# Changes to a nanobody modelled against Martelella nitrate reductase

The target, nitrate reductase from Martelella: MSHSFINPLAPRGHNIVNAASSIKEWTRAALSLDDSDIVSVNELACHLPGCPPKEAVILVMSGSGSVRKISIHKAIVDVRACDLCAALEVSQP

The starting nanobody, numbered sequentially along its chain: QVQLQESGGGLVQAGGSLRLSCAVSGISLTRIVTYWYRQAPGKQRELVAIITKHGGTDYADSAKGRFTISRDNTKNTVYLQMDNLKPEDTAVYYCNARKYFDTYWGQGTQVTVSS

All structures and binding effects described here were computed, and none were measured.

1. The starting nanobody was the first baseline, the best design so far. The first mutant changed V to N at position 33, in CDR1. V33 had rested against target A30 and hydrogen-bonded through its backbone to target S32. Predicted affinity fell relative to the baseline. No reliable pose emerged, perhaps because a polar amide was a poor neighbour for alanine's methyl group.

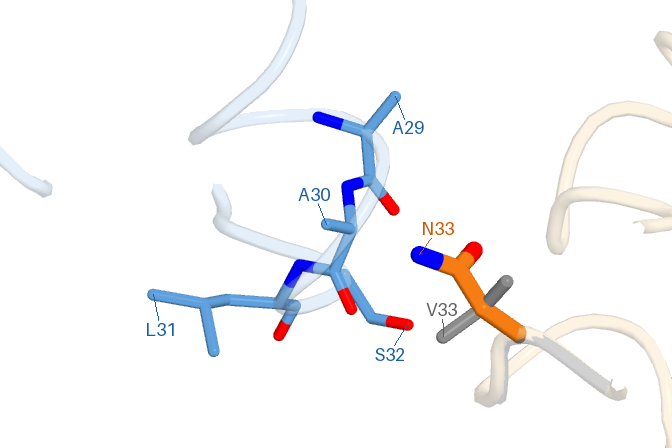
V to N at position 33, overlaid on the earlier pose near target A30 and S32, with the old side chain gray, the new one orange and target residues blue. In every panel, a dashed line is a polar contact in that particular model; the discussion ignores those that don't recur across predictions.

2. This mutant changed T to M at position 52 and D to Y at position 58, two CDR2 residues that had touched target F5. The takeaway was that predicted binding deteriorated. The binder could not be placed with confidence. Both replacements were larger and may have crowded this arrangement, although their effects could not be separated.

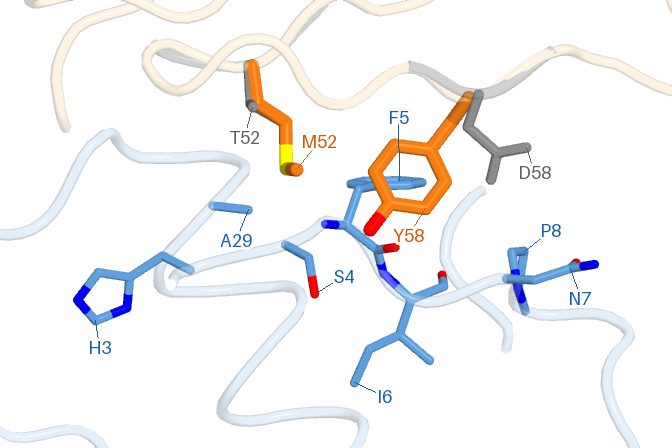
T to M at position 52 and D to Y at position 58, overlaid on the earlier pose near target F5 and A29.

3. Next came Y to V at position 100, in CDR3. Y100 had lain against target L33, V60, S62 and R68, with a hydrogen bond to S66 and a backbone pairing with L31. The mutant was predicted to engage the target less tightly than the baseline, and its pose was uncertain. A short, branched valine probably could not cover the surface the ring had spanned.

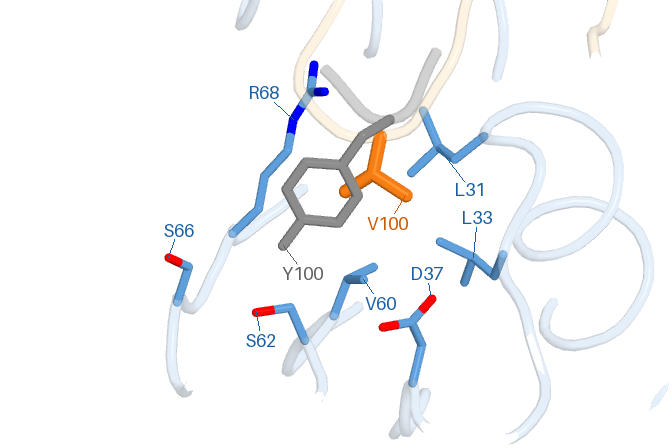
Y to V at position 100, with target L31, V60, S66 and R68.

4. This mutant combined R to K at position 31 with F to G at position 101. R31 had only grazed target S32, whereas F101 had nestled among target L31, V60, R68, I70 and L88. The modelled interaction was weaker than the baseline's, with no dependable pose. Emptying a largely hydrophobic site was the likelier cause, though neither change was isolated.

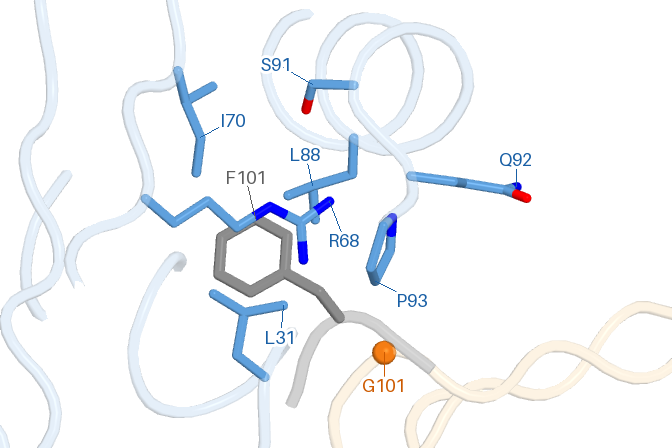
F to G at position 101, with target L31, R68, I70 and L88.

5. The changes here were H to T at position 54, which had no lasting contact, and D to F at position 58, which had touched target F5. The prediction showed looser binding and left the placement unresolved. Simply offering a ring near target F5 did not appear to be enough.

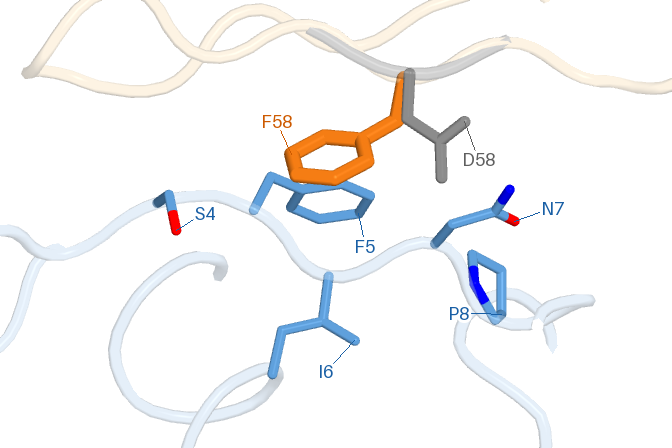
D to F at position 58, overlaid on the earlier pose near target F5.

6. This mutant changed F to N at position 101, the ring seated among target L31, V60, I70 and their neighbours. Predicted binding was weaker, and no convincing pose was found. As a lone change, it gave cleaner evidence that this site favored a large nonpolar side chain over a small polar one.

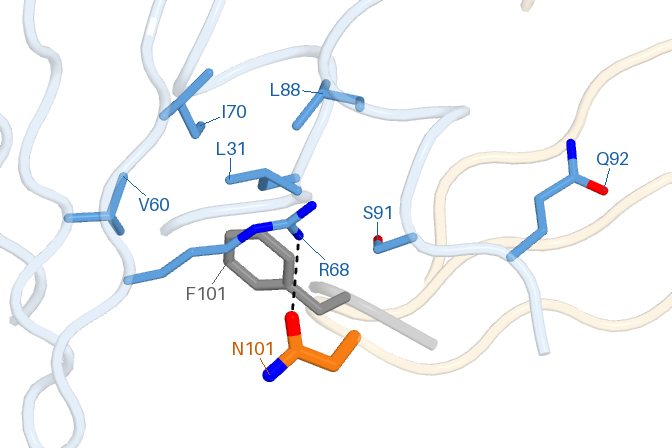
F to N at position 101, with target L31, V60, I70 and L88.

7. Y to S at position 35 was paired with R to V at position 98. Y35 had hydrogen-bonded to the backbone of target A30. R98 had leaned on target L31 and L88, with its backbone bonded to S32. Computed affinity decreased, and the complex could not be modelled reliably. Both new side chains were probably too short to reach the old partners.

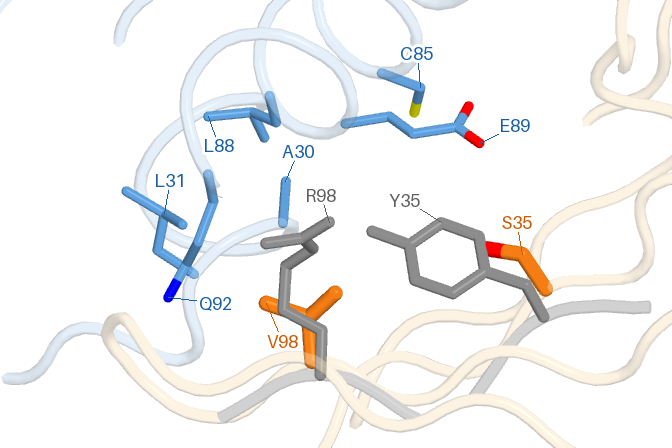
Y to S at position 35 and R to V at position 98, with target A30, L31 and L88.

8. This mutant changed R to S at position 31 and T to D at position 103. R31 had brushed target S32, and T103 had no regular partner. The upshot was poorer predicted binding, without a trustworthy pose. The sparse original contacts did not explain why.

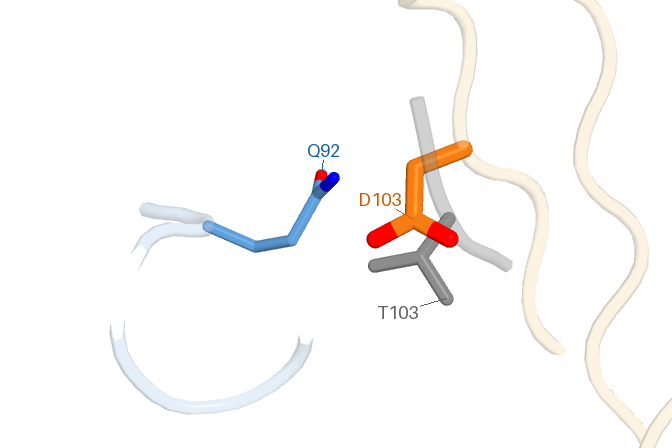
T to D at position 103, with target Q92.

9. Y to F at position 100 came with T to I at position 103. The Y100 ring had covered target V60, S62 and R68 and hydrogen-bonded to S66, while T103 had been unengaged. The mutant was predicted to bind about as tightly as the baseline and was not adopted. F100 lost that hydrogen bond but kept the packing and the backbone pairing with target L31, and I103 touched target Q92. The ring seemed more important than its hydroxyl, unless I103 was compensating.

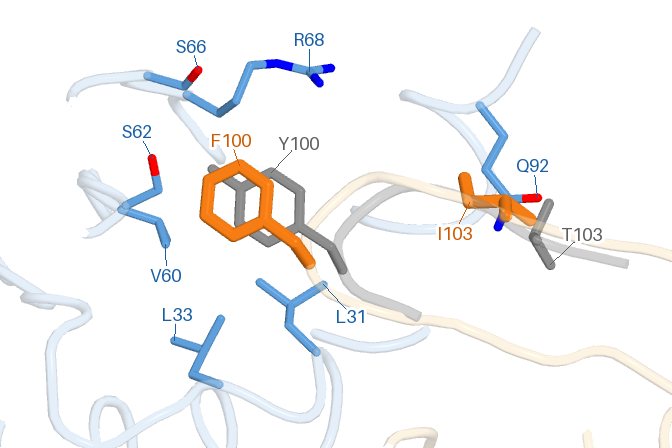
Y to F at position 100 and T to I at position 103, with target V60, S66, R68 and Q92.

10. This mutant changed D to E at position 58, beside target F5, and K to E at position 99, which had skimmed target L31 and S32. Its computed interaction was weaker than the baseline's, and its position was unclear. Reversing the charge at 99 may have been unfavorable, but the contacts identified no cause.

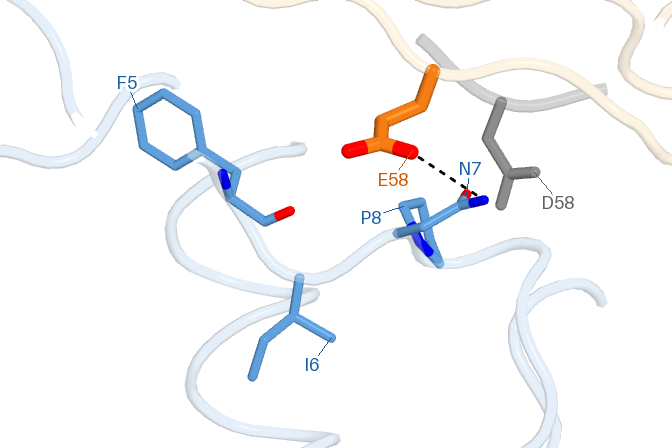
D to E at position 58, with target F5.

11. V to A at position 33 was combined with D to Y at position 58. The old residues had met target A30 and S32, and target F5, respectively. The model showed far tighter binding, and this mutant became the baseline. The binder shifted. A33 kept the backbone bond to target S32, Y58 lightly touched target C82, T52 reached target A29, and Y100 added hydrogen bonds to the backbone of target V60 and S66. K53 lost its bond to the backbone of target S32. Since Y58 had also appeared in mutant 2, its value seemed to depend on context, with the smaller A33 perhaps allowing a different seating.

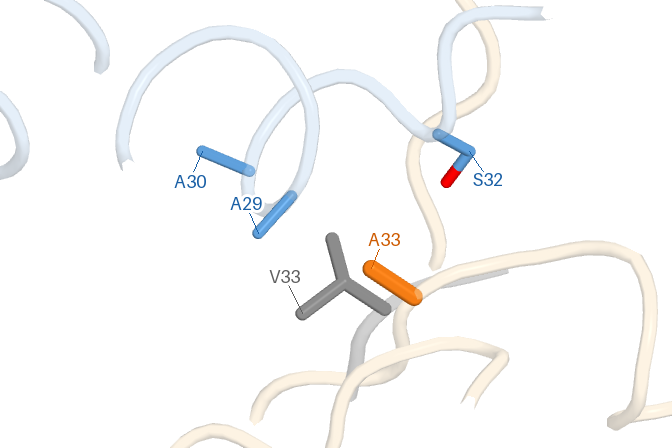
V to A at position 33, with target A29, A30 and S32.

12. Y to F at position 100 was then made alone, at a residue now hydrogen-bonded to target V60 and S66. Predicted binding was about the same, so the baseline kept Y100. F100 lost those bonds and its contact with target L33, but retained the other packing and the backbone pairing with target L31. The hydroxyl therefore appeared to add little overall.

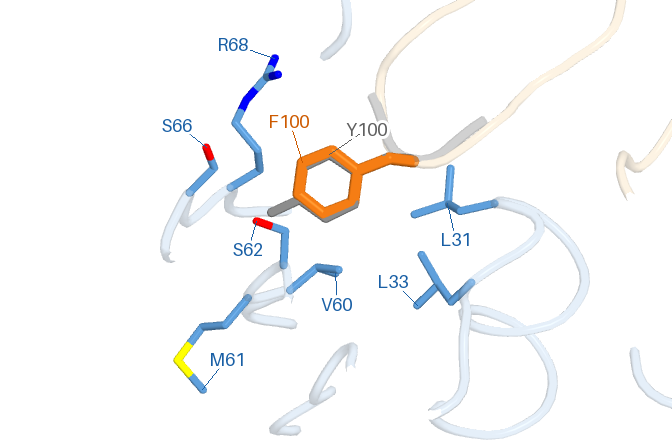
Y to F at position 100, with target L31, V60, S66 and R68.

13. This mutant changed T to Q at position 103, which still had no consistent partner. Predicted affinity increased, and Q103 joined the baseline. The glutamine made no steady contact in this model either, but R98 gained a salt bridge to target E89. The benefit may have been indirect, through the positioning of CDR3.

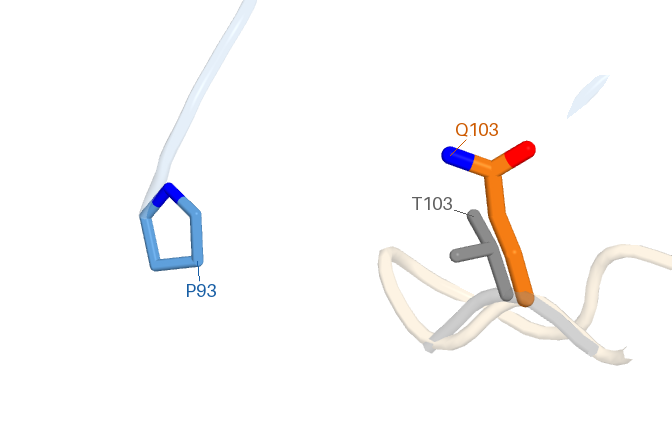
T to Q at position 103, with target P93.

14. I to V at position 32 accompanied Y to S at position 35. I32 had grazed target S32, and Y35 had bonded to the backbone of target A30. The takeaway was a decline in predicted binding. V32 behaved much like I32, but S35 lost contact and the binder moved. Framework residue Y37 left target E89 for C85, and Y58 lost target A81. New K53 bonds to target S32 and D34 apparently did not compensate. As in mutant 7, serine probably lacked tyrosine's reach.

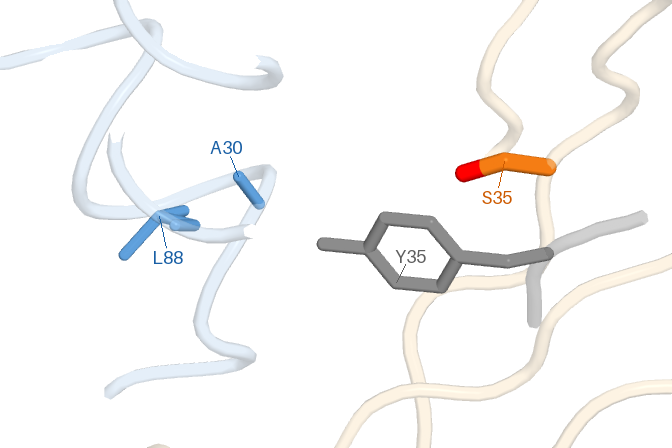
Y to S at position 35, with target A30 and L88.

15. This mutant changed T to S at position 30, I to T at position 32, T to M at position 52 and H to D at position 54. Of these, only T52 had packed against the target, at A29, while I32 had brushed target S32. The binder was predicted to engage more tightly and became the baseline. M52 spread across target W26, A29 and A30, D54 touched A29, and K53 paired backbones with A29. A33 gained target A30, while Y100 lost target L33. Methionine's flexible, nonpolar chain plausibly suited this helix, which the shifted binder presented differently than in mutant 2, but no single change could be credited.

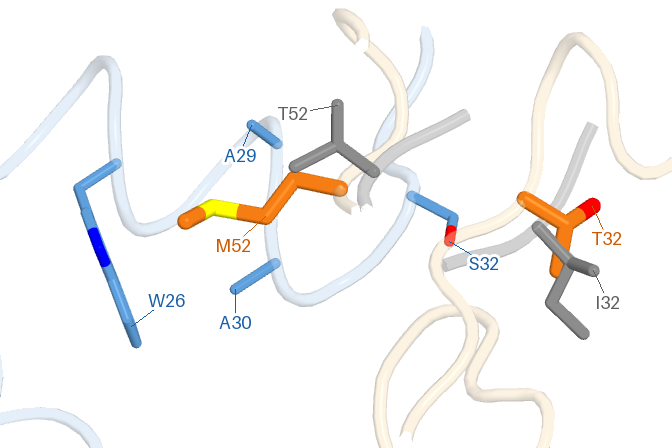
T to M at position 52 and I to T at position 32, with target W26, A29, A30 and S32.

16. Y to L at position 35 was paired with F to H at position 101. Y35 had bonded to the backbone of target A30, and F101 had sat among target L31, V60, R68 and I70. The predicted interaction was far weaker than the baseline's, with no credible pose. Leucine had no hydroxyl to offer and histidine brought polarity into a greasy site, so either could have contributed.

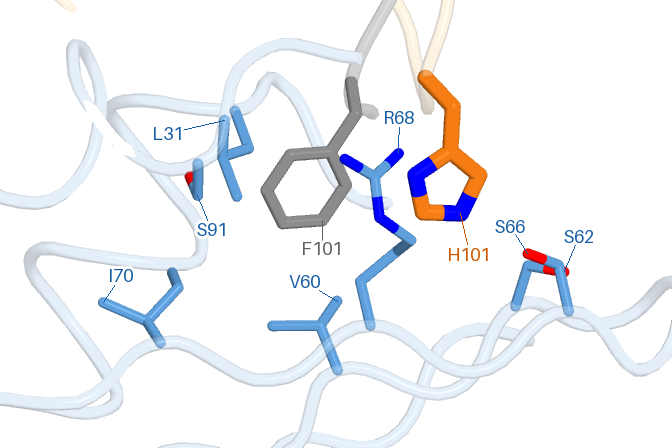
F to H at position 101, overlaid on the earlier pose near target L31, V60, R68 and I70.

17. This mutant changed R to E at position 31, A to V at position 33, M to T at position 52 and Y to D at position 58. R31 had grazed target S32, and A33 had met target A30 and S32. M52 had covered target W26, A29 and A30, and Y58 had rested on target A81, C82 and C85. The prediction showed far looser binding. The binder shifted, with D58 back on target F5, T52 scarcely reaching target A29, and V33 and E31 at target S32. Y37 lost target E89, and K53 lost its backbone pairing with target A29. Restoring three starting residues probably undid the newer seating, although E31 may also have mattered.

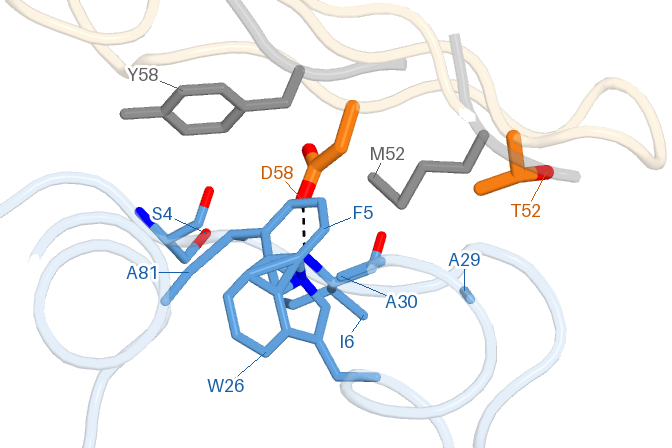
Y to D at position 58 and M to T at position 52, with target F5, W26, A29, A30 and A81.

The best design was mutant 15, which carried S30, T32, A33, M52, D54, Y58 and Q103. It was predicted to bind far better than the start, with moderate confidence in its interface.

The final sequence: QVQLQESGGGLVQAGGSLRLSCAVSGISLSRTATYWYRQAPGKQRELVAIIMKDGGTYYADSAKGRFTISRDNTKNTVYLQMDNLKPEDTAVYYCNARKYFDQYWGQGTQVTVSS

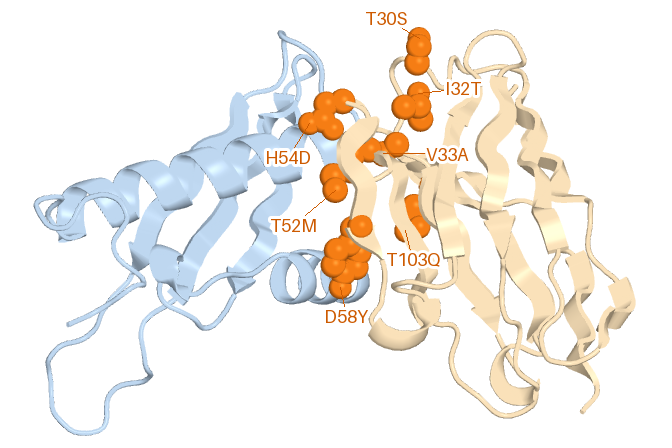
The final complex, with the target pale blue, the binder pale orange and side chains that differ from the start as orange spheres.

For this target, the predictions favored two aromatic residues in CDR3: Y or F at position 100, over target V60, S62, S66 and R68, and F at position 101, against target L31, V60 and I70. They favored keeping Y35, which reached the backbone of target A30, and R98, beside target L31 and S32. Q was preferred at position 103 and hydrogen-bonded to target Q92 in the final model.

Elsewhere, the predictions favored a combination: a small A33 by target A30, a long nonpolar M52 on target W26, A29 and A30, and an aromatic Y58 on target A81, C82 and C85, with framework residues Y37 and L47 meeting target E89 and C85. They argued against a polar amide at 33, loss of the ring at 100, smaller or more polar residues at 101, replacing Y35, and enlarging 52 and 58 while V33 remained.